# Nanobody design against a Chlorella dynein light chain

The target was dynein light chain from the Chlorella clade.

Target sequence: MAKYPLVAASDCSVDVKQDVVDVCVTACERHGADVEKCTQTIKEALDKRWGGPWHVVVGRAFAFEITHECKHFLHIFVGGTTGVLVWKL

Starting nanobody, numbered sequentially along its chain: QVQLVESGGRLVQTGGSLRLSCAASGDISRTEFYGWFRQAPGKEREFVAAISRSDGSTYYADSVAGRFTISRDNAKNTVALQMNSLKPEDTAIYYCAAIVKIREYVHRLYWGQGTQVTVSS

Modelled complex:
């Protein structure tokens, strides 16, 4: 069943949010189960497009507590069950 | 602090139904996400279902889509998971989760303690 990705939480502005979502979805679609490549691809893209440093976690389930730069936090679920957490600090 | 307490887990037969509940308490005014995850013996914890706090949009893992329904009662600060057509593969500890803005620019994911669901053949 095809589903839109779910942005679980974010404080990004509209334009940053749209771009971060596109980067996460594209990377996860390209790399599938290869979470290391997915993580690297997302970080490289975000650092280049929006300035670094961005931090990226990819996994099925994980706890977190993070401090982040204003308007640079997003947690998303893609591809059914893959969680992606990104933030800049 | 936020506390999440799950209830409703029990033994049921294949094809049966079960409703789980999650009660959220504490400083929950800045909660952005409620979800259910599960962990089967010997497996990693996995996403099951989620509901948006703002508009009630829902999202399901492919393995449970069409069988499970997540819902929320804002007045009681509870989140429920209705599980129908249960299979032995659904046997797991089910965890409620929430993402909360705990301070300006600080976000944290909270887990509940879990409730055991066992589906027998």
């Amino acid at each position: 069943m095809a589903k839109y990705p779910l942005v679980a939480a974010s404080d990004c502005s509209v334009d940053v949010k749209q771009d971060v979502v596109d980067v996460c979805v594209t990377a996860c679609e390209r790399h599938g189960a290869d979470v290391e490549k997915c993580t690297q691809t997302i970080k490289e893209a975000l650092d280049k497009r929006w300035g670094g440093p961005w931090h990226v976690v990819v996994g099925r389930a994980f706890a977190f507590e993070i401090t982040h730069e204003c308007k640079h936090f997003l947690h998303i679920f893609v591809g059914g069950t893959t969680g992606v957490l990104v933030w800049k600090l | 602090q936020v506390q999440l307490v799950e209830s409703g887990g029990r033994l049921v037969q294949t094809g049966g139904s079960l409703r789980l509940s999650c009660a959220a308490s504490g400083d929950i005014s800045r909660t952005e996400f409620y979800g259910w995850f599960r962990q089967a013996p010997g497996k990693e914890r996995e996403f099951v279902a989620a509901i948006s706090r703002s508009d009630g949009s829902t999202y399901y893992a492919d393995s449970v889509a069409g069988r499970f329904t997540i819902s929320r009662d804002n007045a009681k600060n509870t989140v429920a998971l209705q599980m129908n057509s249960l299979k032995p593969e659904d046997t797991a500890i089910y965890y409620c989760a929430a993402i909360v803005k705990i301070r300006e620019y600080v976000h944290r994911l909270y887990w509940g303690q879990g409730t055991q669901v066992t589906v027998s053949s």

All structures and binding outcomes here were computed, and none came from an assay.

## Trial 1: Val106→Tyr

Val106, in the binder's CDR3 loop, rested against the target's Thr67. The prediction was that Val106→Tyr weakened binding, so the starting design remained the baseline, the best design so far.

Tyrosine left Thr67, contacted target Glu65 and Ile66, and hydrogen-bonded to Glu65. Elsewhere, binder Ile102 lost Glu65, while binder Asp62 gained a salt bridge to target Lys3. Valine favors an extended backbone and may have suited this stretch better.

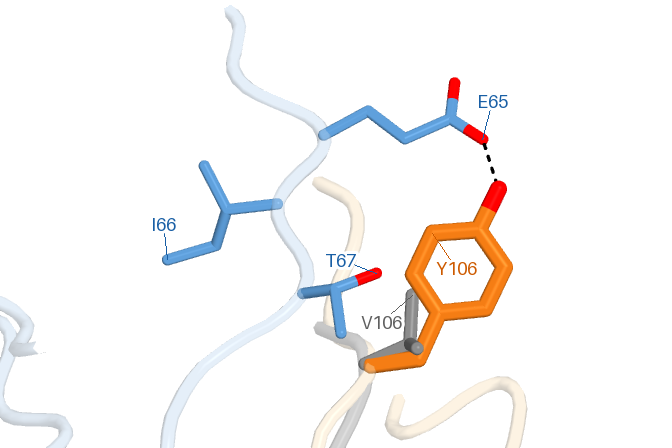
Val106→Tyr beside Glu65, Ile66 and Thr67, with the old side chain gray, the new one orange and target residues blue. Only one of the repeated predictions is pictured each time, with dashes for its possible hydrogen bonds; the text follows the consensus of the predictions, so the two can differ.

## Trial 2: Ile102→Val + Arg108→Glu

Both CDR3 residues touched the target's Glu65, and Arg108 formed a salt bridge with it. Introducing the pair brought a steep decline in predicted binding, and the baseline stood.

The variant could not be placed reliably on the target. A negative charge facing Glu65 was a likely cause, although the two replacements were not separated.

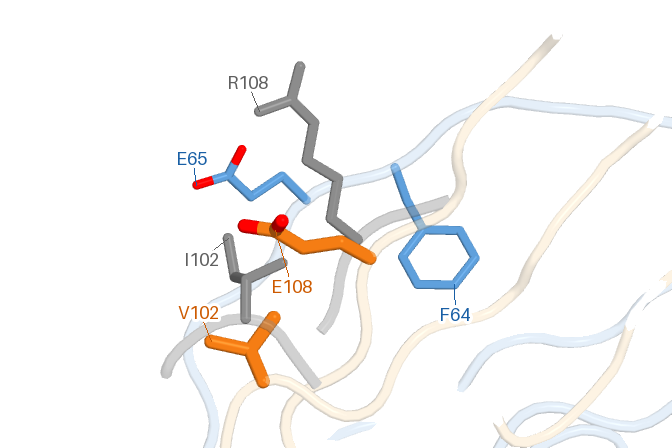
Ile102→Val + Arg108→Glu laid onto the baseline pose, near target Phe64 and Glu65.

## Trial 3: Tyr105→Asn

Tyr105 in CDR3 lay against the target's His68 and Cys70, and its backbone hydrogen-bonded to both the backbone and side chain of His68. Tyr105→Asn was rated strongly affinity-enhancing in the prediction and became the baseline.

Asparagine kept only the backbone pairing with His68, and binder Ile102 lost contact with Glu65. The shrinking contacts did not explain the gain. Asparagine readily adopts turn conformations and may have eased the loop's shape.

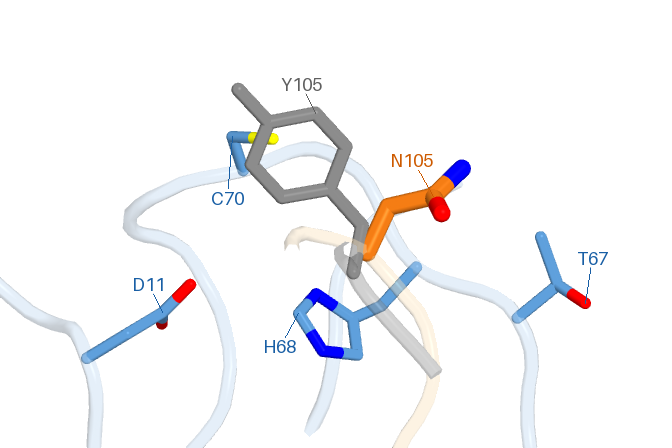
Tyr105→Asn near target Asp11, Thr67, His68 and Cys70.

## Trial 4: Asn105→Phe

The binder's Asn105 met the target only through backbone pairing with His68. Asn105→Phe was flagged for a large predicted loss of affinity, and asparagine stayed.

Phenylalanine restored tyrosine's contacts with His68 and Cys70, and binder Ile102 returned to Glu65. Since both rings fared poorly, the trouble probably lay in their bulk or backbone preference rather than in tyrosine's hydroxyl.

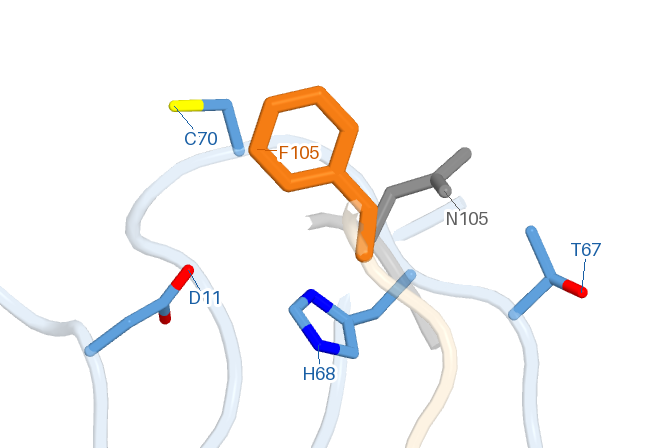
Asn105→Phe near target Asp11, Thr67, His68 and Cys70.

## Trial 5: His107→Phe

His107 in CDR3 paired its backbone with target Ile66, hydrogen-bonded to His68 and leaned on Phe73. With His107→Phe, the binder was predicted to hold the target more loosely than the baseline, which was retained.

Phenylalanine preserved the backbone pairing and touched target Ala9, Asp11, His68 and Phe73, while binder Val106 picked up Glu65. Its ring could not hydrogen-bond to His68, however, and the wider packing apparently did not compensate.

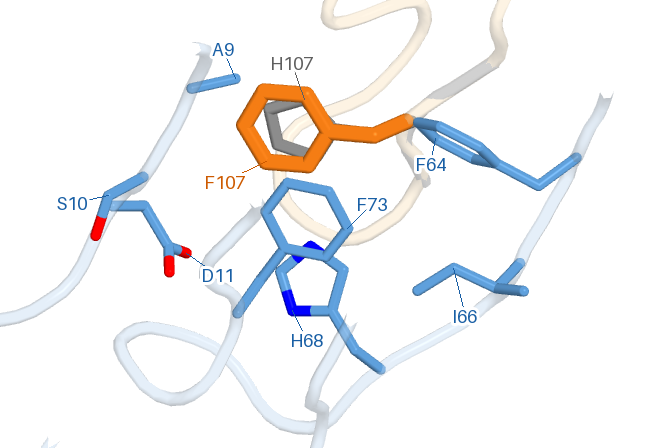
His107→Phe among target Ala9, Asp11, Ile66, His68 and Phe73.

## Trial 6: Phe33→Ile

Phe33 in CDR1 covered the target's Ala8 and Phe77. The expectation from modelling was that Phe33→Ile greatly weakened binding, so it was dropped.

Isoleucine touched Leu6 and Ala8 but no longer reached Phe77. This hydrophobic patch seemed to need the reach and flat face of an aromatic ring.

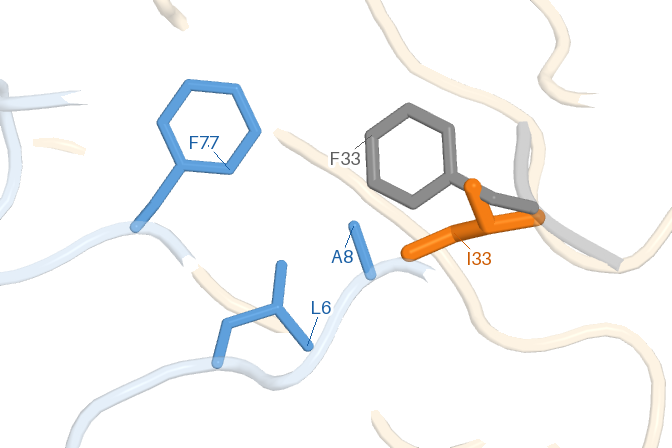
Phe33→Ile beside target Leu6, Ala8 and Phe77.

## Trial 7: Ile99→Tyr

Ile99, at the start of CDR3, nestled among the target's Ala9, Phe64 and His75. Introducing Ile99→Tyr produced a sharp decline in computed binding, and isoleucine was kept.

No dependable binding arrangement emerged. The long, rigid ring was probably too large for the space that isoleucine filled.

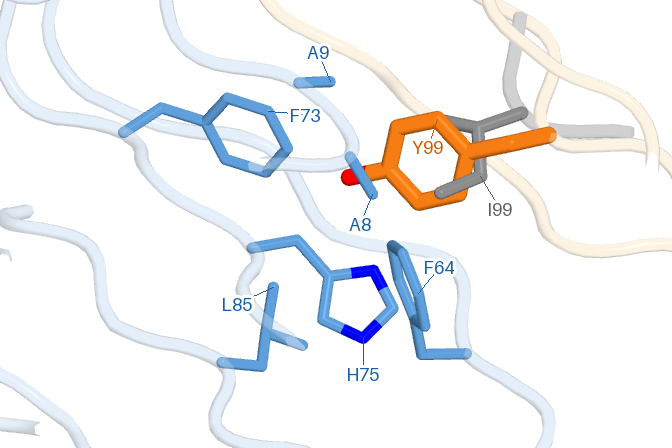
Ile99→Tyr near target Ala8, Ala9, Phe64, Phe73 and His75.

## Trial 8: Leu109→Pro

Leu109 in CDR3 sat against target Ala63 and Phe64 and paired its backbone with Phe64. Leu109→Pro was classed as severely affinity-lowering in the prediction and was not carried forward.

The modelled complex was too uncertain to interpret. Proline lacks a backbone NH and restricts the chain, so it probably disrupted the pairing with the target's strand.

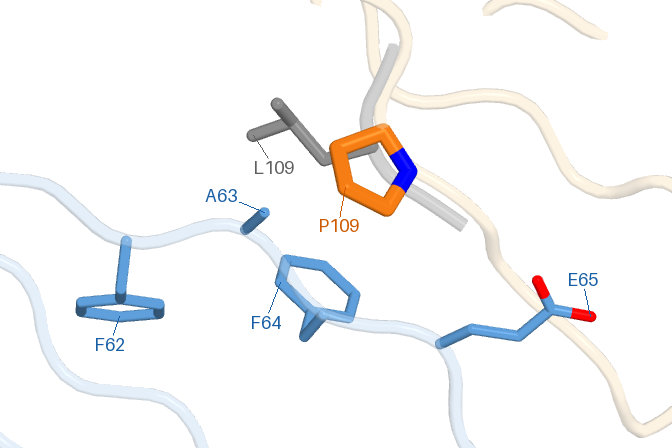
Leu109→Pro beside target Phe62, Ala63, Phe64 and Glu65.

## Trial 9: Asn105→His

The binder's Asn105 still contributed only its backbone pairing with target His68. Asn105→His drew a flag for a large predicted affinity loss, leaving the baseline unchanged.

Histidine kept that pairing and added a bond from its backbone to the His68 side chain. Even this smaller, polar ring fell short, suggesting that a compact, turn-friendly residue mattered more here than extra contacts.

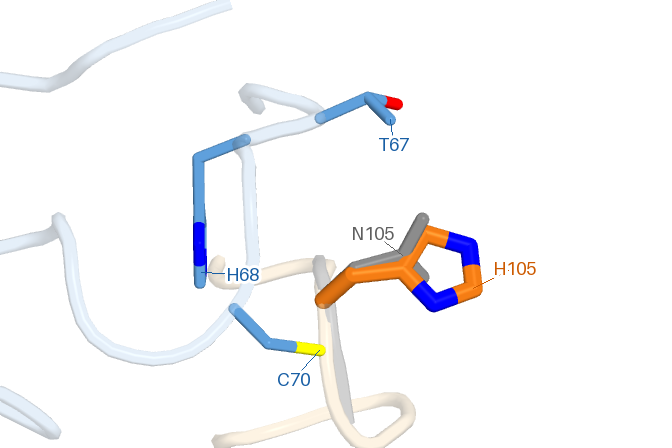
Asn105→His near target Thr67, His68 and Cys70.

## Trial 10: Arg108→Gln + Leu109→Phe

In CDR3, Arg108 formed the salt bridge to target Glu65, and Leu109 touched Ala63 and Phe64 while pairing with the latter's backbone. This variant was predicted to bind far more loosely than the baseline and was set aside.

Its position on the target was unresolved. Glutamine removed the positive charge and phenylalanine added bulk, but this trial alone could not say which mattered.

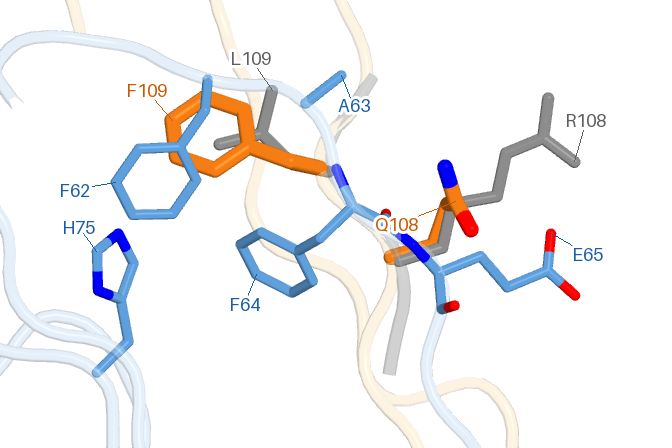
Arg108→Gln + Leu109→Phe laid onto the baseline pose, near target Phe62, Ala63, Phe64, Glu65 and His75.

## Trial 11: Leu109→Phe

Here the binder's Leu109, lying on target Ala63 and Phe64, was replaced alone. The prediction was that Leu109→Phe strengthened binding, and it joined Asn105 in the baseline.

Phenylalanine kept the same partners and the backbone pairing, so it probably covered this hydrophobic surface more fully. The result also pointed to Arg108→Gln as the damaging replacement in trial 10.

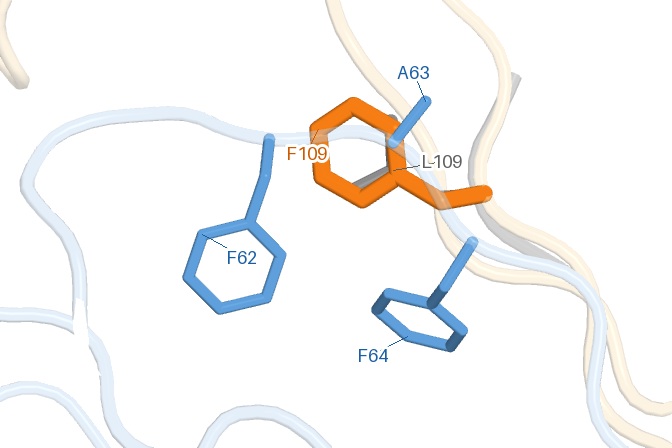
Leu109→Phe against target Phe62, Ala63 and Phe64.

## Trial 12: Glu32→Gln + Arg108→Ile

Glu32 in CDR1 touched the target's Ala9, while Arg108 in CDR3 paired with Glu65. Introducing both replacements gave a large decline in predicted binding, and neither was kept.

The variant had no trustworthy placement. Losing the charge at 108 fitted the earlier pattern, but the effect of Glu32→Gln remained unknown.

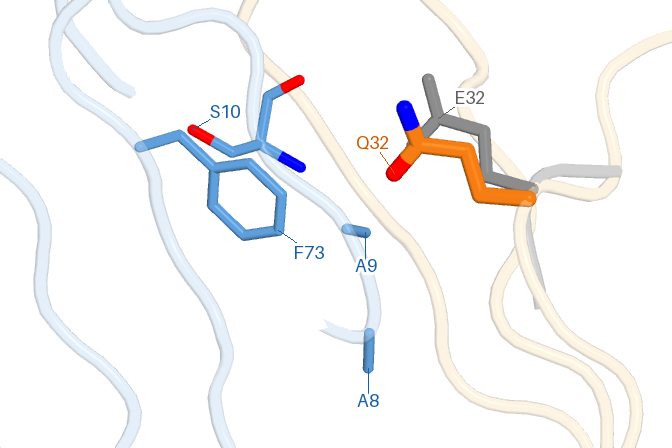
Glu32→Gln laid onto the baseline pose, near target Ala8, Ala9, Ser10 and Phe73.

## Trial 13: Tyr59→Trp + Ile99→Leu

Tyr59 in CDR2 touched target Lys3, Leu6, Phe77 and Gly80, hydrogen-bonding to the Gly80 backbone. Ile99 in CDR3 contacted Ala9, Phe64 and His75. The pair was rated strongly affinity-lowering in the prediction, so the baseline held.

Tryptophan gained target Tyr4 but lost Phe77 and the hydrogen bond. Leucine kept isoleucine's partners and added Ala8. Either the larger ring or the altered branching could have spoiled the fit.

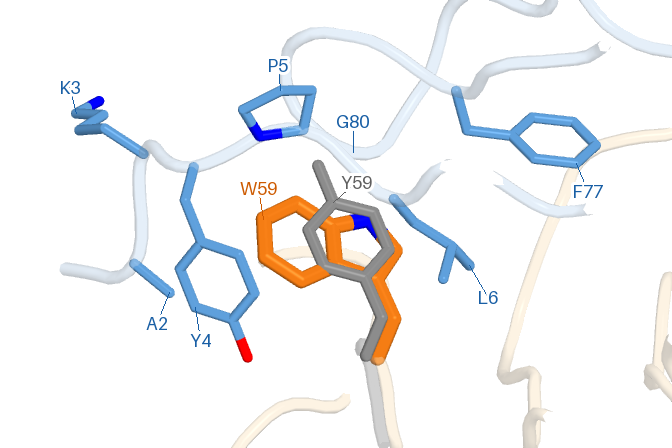
Tyr59→Trp near target Lys3, Tyr4, Leu6, Phe77 and Gly80.

## Trial 14: Arg108→Pro

The binder's Arg108 bridged to target Glu65 from between two backbone-paired residues, His107 and Phe109. Arg108→Pro was flagged for a major predicted loss of affinity and was discarded.

No credible docked arrangement was obtained. Proline removed the charge and probably distorted the paired segment as well.

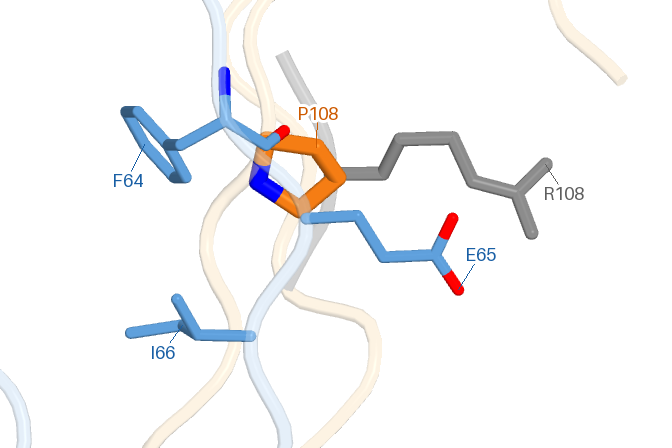
Arg108→Pro laid onto the baseline pose, beside target Phe64, Glu65 and Ile66.

## Trial 15: Ile99→Ser

The binder's Ile99 filled the space by target Ala9, Phe64 and His75. With Ile99→Ser, modelled binding was far looser than the baseline's, and isoleucine remained.

Serine only grazed Ala9 and Phe64, although binder Ala50 gained contact with target Phe77. A small polar group probably left this largely hydrophobic site underfilled.

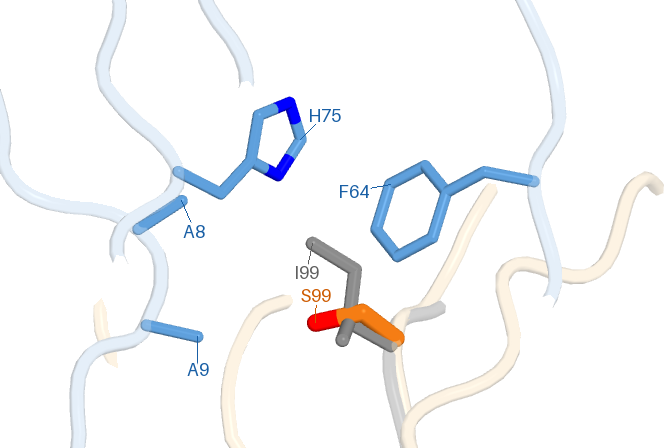
Ile99→Ser near target Ala8, Ala9, Phe64 and His75.

## Trial 16: Phe33→Ile

The binder's Phe33, still on target Ala8 and Phe77, was replaced again, now with Phe109 present. The computed expectation was that Phe33→Ile weakened binding, so the baseline was unchanged.

Isoleucine again traded Phe77 for Leu6. The salt bridge between binder Asp62 and target Lys3, present in this baseline, also disappeared. The decline was milder than in trial 6 but supported the same need for a ring.

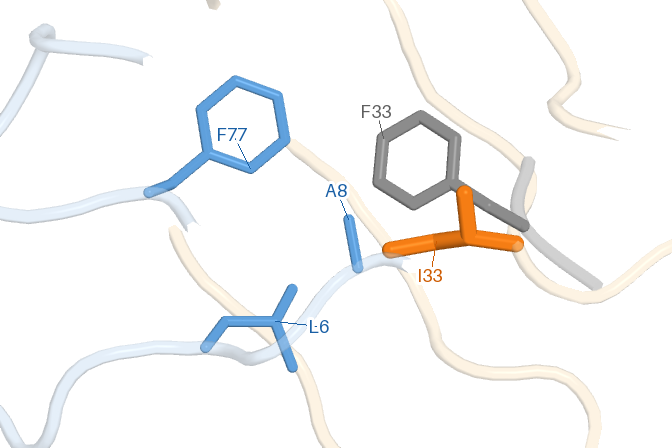
Phe33→Ile in the Phe109 background, beside target Leu6, Ala8 and Phe77.

## Trial 17: Tyr59→Leu + Arg108→Lys

The binder's Tyr59 spanned target Lys3, Leu6, Phe77 and Gly80, with its hydrogen bond to Gly80, while Arg108 paired with Glu65. Introducing the two replacements improved predicted binding, and both entered the baseline.

Lysine preserved the salt bridge. Leucine retained only Lys3 and Leu6, and binder Phe33 gained contact with Leu6. The Gly80 bond therefore appeared dispensable. The smaller residue may have let the patch settle, but neither replacement could be credited alone.

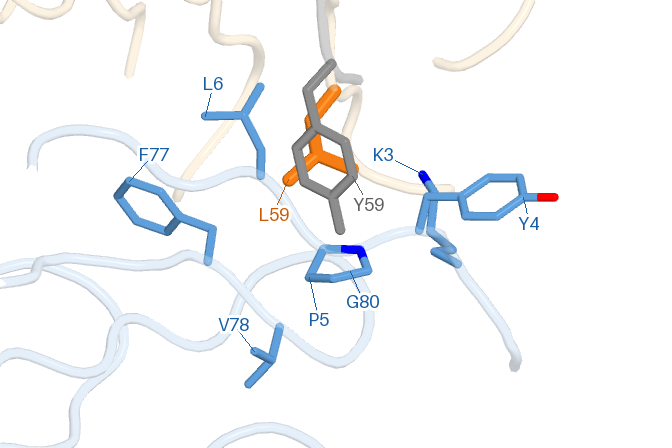
Tyr59→Leu near target Lys3, Leu6, Phe77 and Gly80.

## Trial 18: Phe109→Trp

The binder's Phe109 now touched target Phe62 as well as Ala63 and Phe64. Phe109→Trp was predicted to be roughly affinity-preserving, and phenylalanine stayed.

Tryptophan kept the backbone pairing and reached His75 and Phe77, but gave up Phe62, while binder Trp111 lost target Ala63. The gains and losses plausibly cancelled.

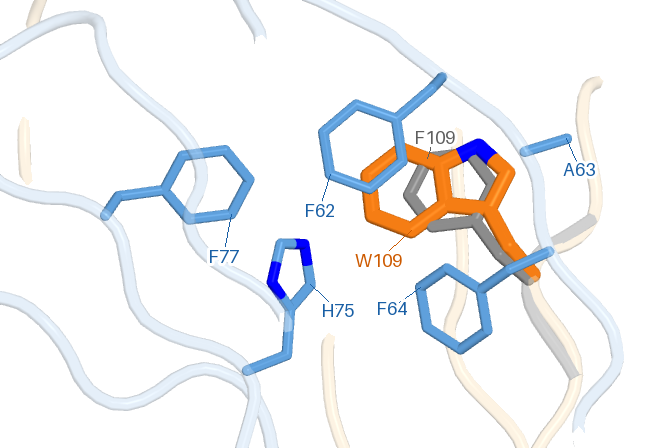
Phe109→Trp among target Phe62, Ala63, Phe64, His75 and Phe77.

## Trial 19: Ile99→Leu

The binder's Ile99, against target Ala9, Phe64 and His75, was exchanged for its isomer. Ile99→Leu was flagged for a predicted loss of affinity and was not adopted.

Leucine again added Ala8. Binder Leu59 exchanged target Lys3 for Phe77, and Asn105 engaged His68 more extensively. These contacts did not explain the decline, but isoleucine's branching close to the backbone may have suited the site. Leucine may thus have contributed to the loss in trial 13.

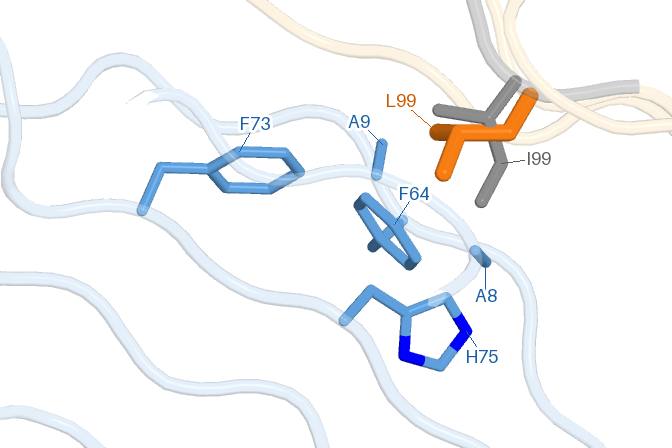
Ile99→Leu near target Ala8, Ala9, Phe64, Phe73 and His75.

## The final design and what the target favors

The best design came from trial 17 and carried Tyr59→Leu + Tyr105→Asn + Arg108→Lys + Leu109→Phe. It was predicted to bind far better than the starting nanobody, with a confidently modelled interface.

Final sequence: QVQLVESGGRLVQTGGSLRLSCAASGDISRTEFYGWFRQAPGKEREFVAAISRSDGSTLYADSVAGRFTISRDNAKNTVALQMNSLKPEDTAIYYCAAIVKIRENVHKFYWGQGTQVTVSS

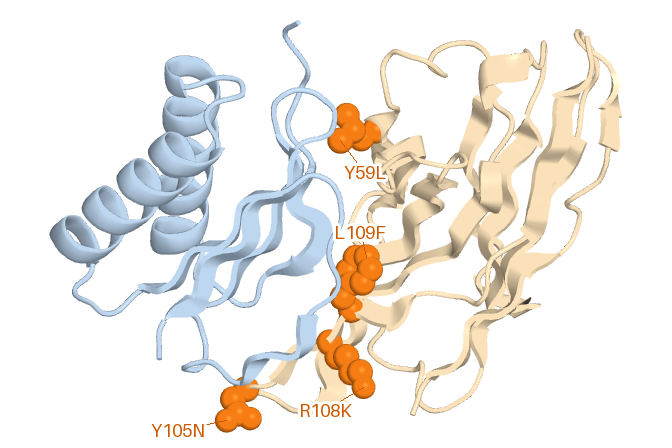
The final complex, with the target pale blue, the binder pale orange and side chains that differ from the start as orange spheres.

The predictions favored a CDR3 running alongside the target's strand, with the backbones of binder residues 105, 107 and 109 paired to His68, Ile66 and Phe64. Along this segment they preferred compact asparagine at 105, valine over tyrosine at 106, hydrogen-bonding histidine at 107 and an aromatic ring at 109. Arginine or lysine at 108 matched the target's Glu65, and every variant lacking that charge fared far worse.

On the neighboring hydrophobic face, they favored isoleucine at binder position 99 and phenylalanine at 33, reaching target Phe77. Leucine served at 59, though it was tested only alongside Lys108. Framework residues completed the interface but were never varied: Phe37 and Phe47 met target Phe77, Trp111 covered Ala61 through Ala63, and Glu46 and Asp62 formed salt bridges with Arg60 and Lys3.

The predictions argued against proline at 108 or 109, rings at 105, and larger, smaller or differently branched residues at 99. Additional contacts alone were a poor guide to predicted binding.